Substitutions in a minibinder against nucleoid-associated protein FRY97_04200

The target, nucleoid-associated protein FRY97_04200 from Bacteroidota, possibly one domain of it: MLGDMEERQKEMRKKLAEISVTGTSPEGAVTVTANANRQITDIAIDQEQLDWSDVEMVQDLVLAAVNQALELAAAKEAEETQRMVKDMLPPGLGNLGNLFG

The starting binder, 73 residues long: GRVRARYIFAEAEEGDDGRTTRTLLIAVADDDDDDEMYYKITLTYDPDDPGAPPEVSVERLDDEDEFLALRSS

Modelled complex:
Amino acid sequence: MLGDMEERQKEMRKKLAEISVTGTSPEGAVTVTANANRQITDIAIDQEQLDWSDVEMVQDLVLAAVNQALELAAAKEAEETQRMVKDMLPPGLGNLGNLFG
Amino acid sequence: GRVRARYIFAEAEEGDDGRTTRTLLIAVADDDDDDEMYYKITLTYDPDDPGAPPEVSVERLDDEDEFLALRSS
Repeated sequence: MLGDMEERQKEMRKKLAEISVTGTSPEGAVTVTANANRQITDIAIDQEQLDWSDVEMVQDLVLAAVNQALELAAAKEAEETQRMVKDMLPPGLGNLGNLFG
Repeated sequence: GRVRARYIFAEAEEGDDGRTTRTLLIAVADDDDDDEMYYKITLTYDPDDPGAPPEVSVERLDDEDEFLALRSS
């Protein structure tokens, strides 16, 4: 039983990695893509909106977009994990799915 | 659980081609879990050609020791 949970957890994280979320800095200058397994997969920057002479601002915008993307990823992870656990349980045990949320 | 990213370190280097690479090291933590995930984010751009899109890469670092080794250089 515990070994089945470890195997199921690997499957859940693999499926979570297929689900993408997007965080952006204010005004959309920096866009960060992450997956629901809390992995950052891409960063896109609109260079026309950025003042590259103000490099510290660029760094701050990147961090802001990263933080938003990761918060969205964590929220999506919790939602999907709870759903996946519920689907693995026999009828009548679905309330245990909240243990992962 | 609440997930937070924090800035650890940034460095800029100029390459032989005149492009600038900025390296951001960040750590991501979940308040409900002591595990941290570490990322090295690089932004490579030509400061003399603002019309060229920057190159961006993201690398997840496998453990804290790898992350700290990058920071200490």

The site on the target takes in a loop from Ala36 to Ile40, strand residues Ile43 and Ile45, Gln47 and Trp52 beyond them, and a helical stretch from Val55 to Glu77. All structures and binding outcomes here are computed by a model, and none is measured. Each candidate makes substitutions in the incumbent, the best binder so far. At the outset that is the starting binder, which the model cannot place on the target with confidence.

Candidate 1 has serine in place of Met37, glutamine in place of Ile41, tyrosine in place of Pro50 and lysine in place of Arg60, and is predicted to be inferior to the incumbent. Two hydrophobic side chains on the binder's third strand become polar, but with neither design reliably placed, contacts cannot explain the loss.

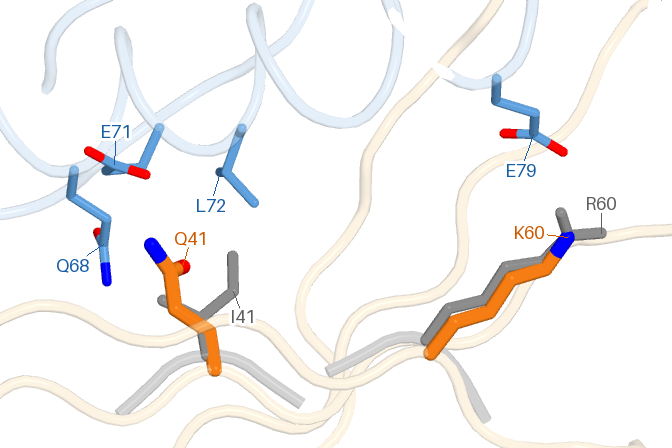
Glutamine in place of Ile41 and lysine in place of Arg60 near target Gln68, Glu71, Leu72 and Glu79, with the old binder overlaid on the new pose, old side chains gray, new ones orange and target residues blue. Throughout, dashed lines are the polar contacts of just the one model drawn; the text counts only contacts that most of the models share.

Once candidate 2 introduces valine in place of Tyr7, isoleucine in place of Arg22, serine in place of Gly51 and alanine in place of Asp62, predicted binding is neither tighter nor weaker. A pose does emerge. Ile22, on the second strand, packs against target Trp52 and Val58, and Val7, on the first, against target Leu63. Ser51 grazes target Gln47, while Ala62 finds no lasting partner. The hydrophobic pairings look sensible, yet the starting binder stays the incumbent.

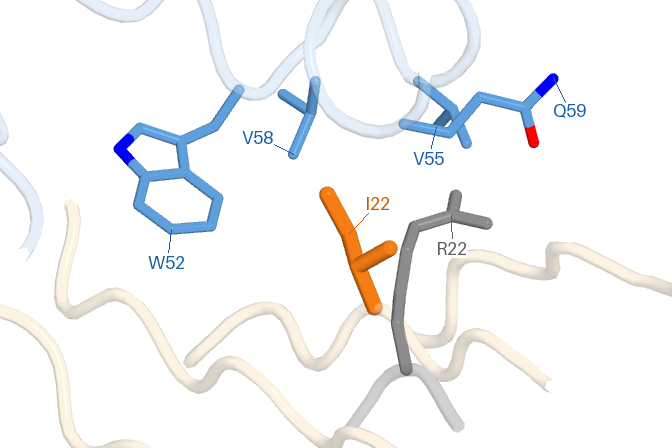
Isoleucine in place of Arg22, with target Trp52, Val55, Val58 and Gln59.

Candidate 3 alters the first strand with lysine in place of Val3 and valine in place of Phe9. Its predicted grip is thereby loosened. No dependable pose is available to show why.

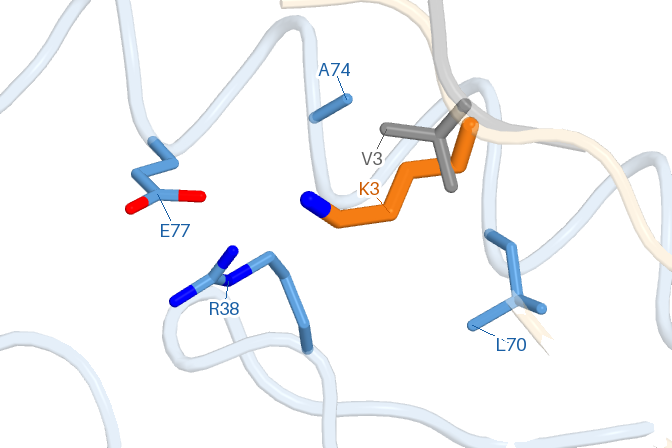
Lysine in place of Val3, with target Arg38, Leu70, Ala74 and Glu77.

With leucine in place of Tyr7, isoleucine in place of both Tyr39 and Leu43, and serine in place of Gly51, candidate 4 is expected to prove an inferior binder. Three strand positions now carry aliphatic replacements, but the binder remains unplaced, so the loss has no structural explanation.

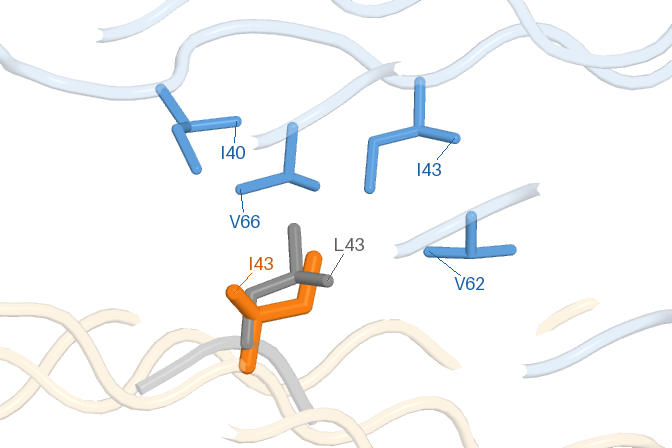
Isoleucine in place of Leu43 near target Ile40, Ile43, Val62 and Val66, with the old binder overlaid on the new pose.

In candidate 5, tyrosine in place of Arg2, phenylalanine in place of Met37, leucine in place of Tyr39 and glutamine in place of Val58 yield a binder modelled to grip less firmly than the incumbent. Its placement is again too uncertain to assign a cause.

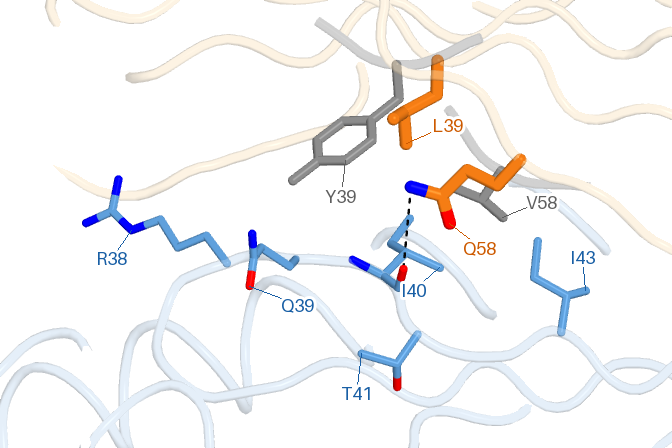
Glutamine in place of Val58 and leucine in place of Tyr39, with target Arg38 to Thr41 and Ile43.

Candidate 6 rebuilds the first strand with leucine in place of Tyr7, glutamate in place of Ala12 and valine in place of Glu14, and is predicted to be inferior to the incumbent. It too lacks trustworthy contacts. Like every unplaced design so far, it retains Arg22.

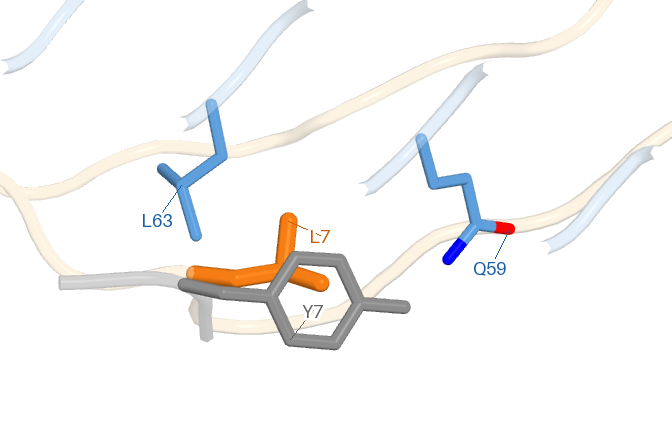
Leucine in place of Tyr7, with target Gln59 and Leu63.

Once tyrosine stands in place of both Arg22 and Arg60, candidate 7 is computed to bind about as tightly as the incumbent. Here a pose appears again. Tyr22 lies against target Trp52, Val55 and Val58 and hydrogen-bonds to the Trp52 backbone, while Tyr60 makes no persistent contact. This hydrophobic patch probably accommodates a ring or an aliphatic chain more readily than a charged arginine, though covering it brings no gain here. The incumbent is unchanged.

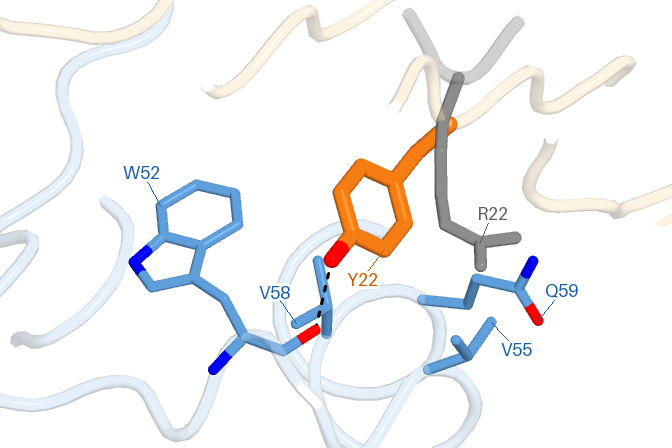
Tyrosine in place of Arg22, with target Trp52, Val55, Val58 and Gln59.

Candidate 8 is altered by serine in place of Gly1, leucine in place of Tyr7, isoleucine in place of Arg22 and histidine in place of Tyr39. Its predicted grip is thereby tightened, and it becomes the incumbent, with all four substitutions carried forward. The previously unplaced binder now rests Ile22 on target Trp52, Val55 and Val58, and Leu7 on target Gln59 and Leu63. His39, on the third strand, packs against target Ile40 and hydrogen-bonds to its backbone. Ser1 has no steady partner. Leu7 and Ile22 each appeared earlier without a gain, so the benefit may lie in combining hydrophobic packing with a polar anchor at the target's loop.

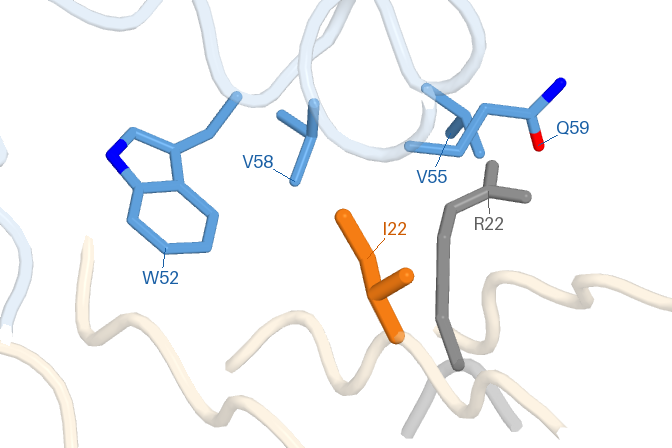
Isoleucine in place of Arg22, shown against target Trp52, Val55, Val58 and Gln59.

With valine in place of Leu7, aspartate in place of Ala12, isoleucine in place of Val28 and tyrosine in place of His39, candidate 9 is expected to prove an inferior binder. The pose becomes unreliable. In the incumbent, Leu7 meets target Gln59 and Leu63, Ala12 meets target Val55, and Val28 meets target Leu70. A charge beside that valine on the target, or losing the histidine's bond to target Ile40, could be responsible, but the effects cannot be separated.

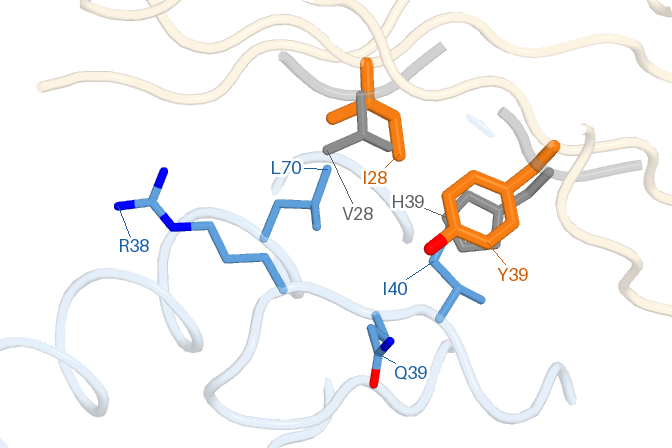
Tyrosine in place of His39 and isoleucine in place of Val28, with target Arg38, Gln39, Ile40 and Leu70.

In candidate 10, phenylalanine in place of His39, valine in place of Leu43, lysine in place of Tyr45 and glutamine in place of Arg60 yield a binder predicted to grip far less firmly. No convincing pose survives. Leu43 had packed on target Ile45 and Trp52, and Tyr45 on that same tryptophan, so shortening one and charging the other plausibly spoils this cluster. Phenylalanine also lacks histidine's hydrogen-bonding nitrogens. Arg60 had only brushed target Gln39.

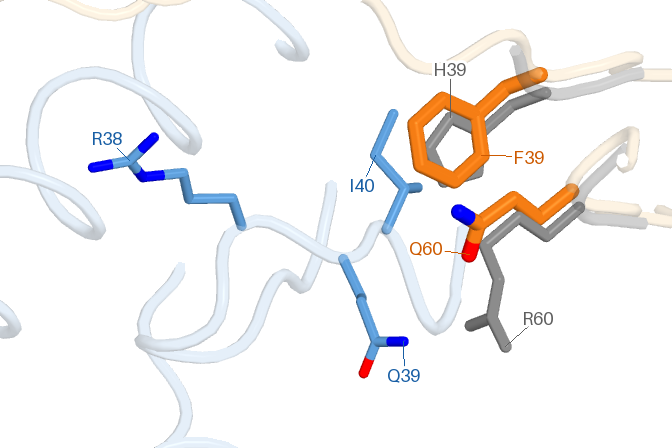
Phenylalanine in place of His39 and glutamine in place of Arg60, with target Arg38, Gln39 and Ile40.

Candidate 11 has valine in place of both Ala5 and Ile8, and phenylalanine in place of His39, and is predicted to be far inferior to the incumbent. The model can no longer place it. The backbone of Ala5 had hydrogen-bonded to target Asn67, a close approach that a branched side chain might obstruct, whereas Ile8 had no stable contact. Every replacement of His39 has now accompanied a lost pose, which suggests its bond to target Ile40 matters, although it is never changed alone.

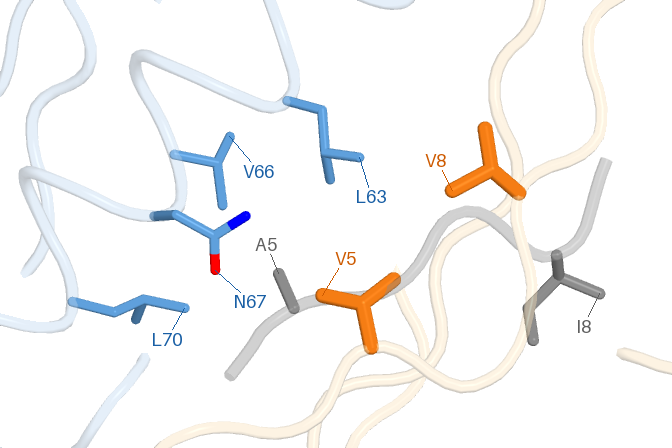
Valine in place of Ala5 and Ile8 near target Leu63, Val66, Asn67 and Leu70, with the variant overlaid on the earlier design's pose.

Once leucine is introduced in place of both Ile26 and Arg60, candidate 12 becomes a tighter binder in the prediction, and takes over as incumbent. On the second strand, Ile26 only skimmed target Val62 and Val66, whereas Leu26 packs properly against Val66. Leucine branches farther from the backbone and may reach the helix better. Leu60 brushes target Gln39 as the arginine did, but removing a positive charge near target Arg38 could also contribute.

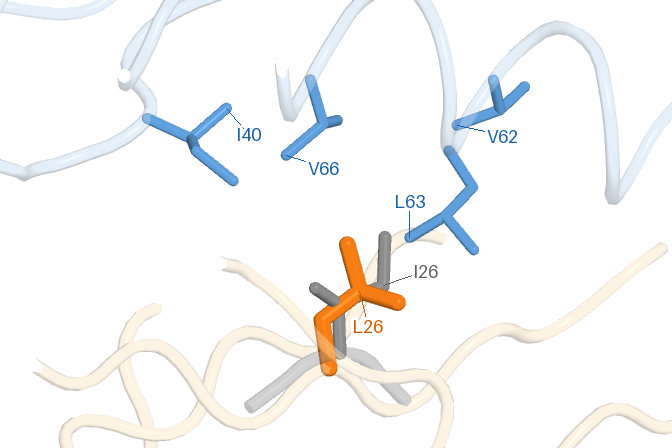
Leucine in place of Ile26, with target Ile40, Val62, Leu63 and Val66.

Candidate 13 is altered by valine in place of Ala10, phenylalanine in place of Leu26 and glutamate in place of Leu43. Its predicted grip is thereby greatly loosened, and its placement turns uncertain. Glutamate puts a charge where leucine lay against target Ile45 and Trp52, which is likely costly. The other substitutions add bulk where Ala10 already touched target Gln59 and Leu26 touched target Val66, so crowding is also possible.

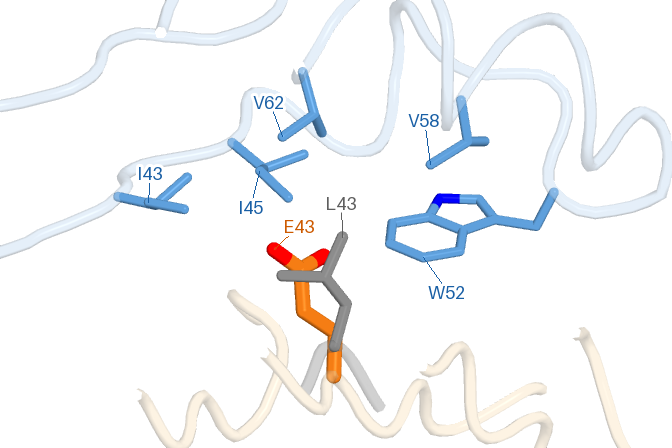
Glutamate in place of Leu43 near target Ile43, Ile45, Trp52, Val58 and Val62, with the variant overlaid on the earlier design's pose.

With lysine in place of Val3, glutamate in place of Ala29, serine in place of Gly51 and leucine in place of Arg71, candidate 14 is expected to prove a superior binder, and is the new incumbent. Val3 packed on target Arg38, Leu70 and Ala74. Lys3 trades the Leu70 contact for a salt bridge with target Glu77. The same lysine was part of the loss in candidate 3, so it may help only in a binder that is already seated. Glu29 newly grazes target Arg38, Ser51 turns a glancing contact with target Gln47 into a backbone hydrogen bond, and Leu71, like the arginine, makes no steady contact. The gain comes even though binder Asp30 nears the like-charged target Glu77 and binder Ala12 leaves target Val55.

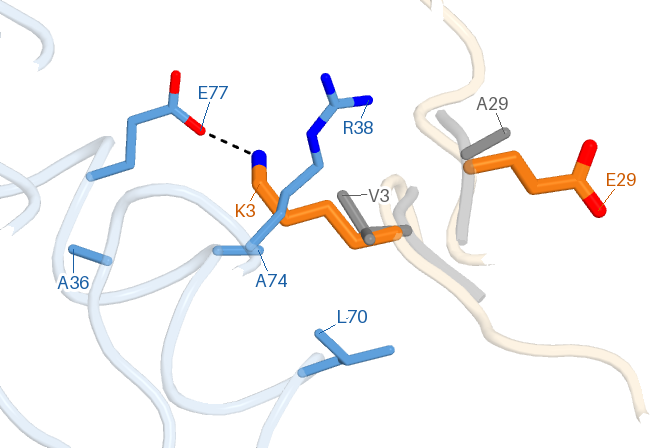
Lysine in place of Val3 and glutamate in place of Ala29, with target Ala36, Arg38, Leu70, Ala74 and Glu77.

In candidate 15, isoleucine in place of Leu7, arginine in place of Ile41, glutamine in place of Tyr45 and tyrosine in place of Pro53 yield a binder computed to grip far less firmly. It adopts a different pose. Position 7 moves from target Gln59 to target Ile45, Val58 and Gln47. Position 41 leaves target Ile43, its arginine lying on target Val55 and hydrogen-bonding to target Gln59. Tyr53 meets target Leu63, where the proline had brushed target Gln47, and Gln45 loses the tyrosine's contact with target Trp52. Polar residues at 41 and 45 probably undermine the original hydrophobic seat, and the new contacts do not appear to compensate.

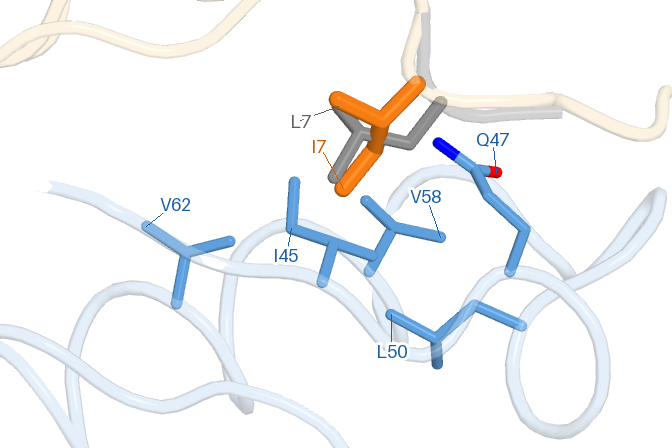
Isoleucine in place of Leu7 near target Ile45, Gln47, Leu50, Val58 and Val62, with the old binder overlaid on the new pose.

Candidate 16 has valine in place of Leu7 and arginine in place of both Ile8 and Ser72. It is predicted to be superior to the incumbent and replaces it. Leu7 had by now been packing only on target Gln59, while Val7 also reaches target Leu63. Positions 8 and 72 have no steady contact before or after, and binder Ile22 slips off target Val55. Valine may seat the strand better, but it brought no gain amid the other substitutions of candidates 2 and 9, and the contacts only partly explain this result.

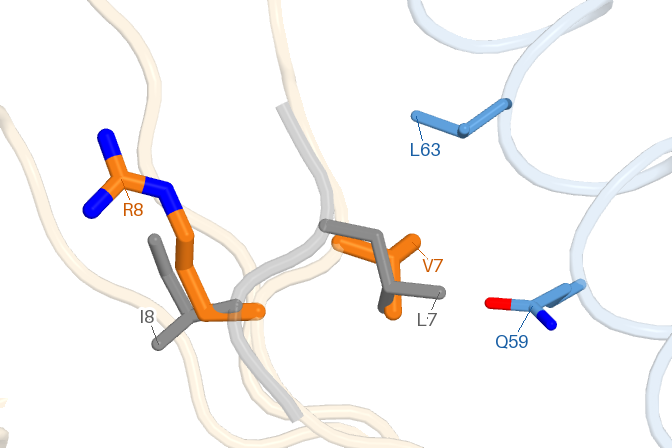
Valine in place of Leu7 and arginine in place of Ile8, with target Gln59 and Leu63.

Candidate 16 is the best overall, with a confidently modelled interface and far better predicted binding than the starting binder. Its sequence is: SRKRARVRFAEAEEGDDGRTTITLLLAVEDDDDDDEMYHKITLTYDPDDPSAPPEVSVELLDDEDEFLALLRS

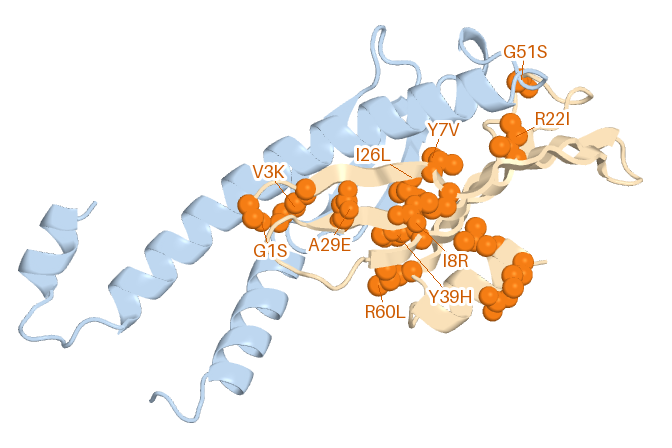
The final complex, with the target pale blue, the binder pale orange and the side chains that differ from the start as orange spheres.

For this target, the predictions favor a broad hydrophobic sheet with polar contacts around its edges. Binder Ile22, Leu43, Tyr45 and Pro54 gather around target Trp52, and Ile41, Val56 and Val58 cover target Ile43. Along the target's helix, the favored binder side chains are small or aliphatic: Ala5, Val7, Ala10, Leu24, Leu26 and Val28. At the edges, binder His39 bonds to the backbone of target Ile40, Lys3 and Ser1 engage target Glu77, Asp33 pairs with target Arg38, and the backbone of binder Pro50 and Ala52 bonds to target Gln47.

The predictions disfavor arginine at binder position 22, polar or charged residues at 41, 43 and 45, and the loss of His39, and they hint against extra bulk at 5, 10 and 26. Because every candidate combines substitutions, each of these preferences remains an inference.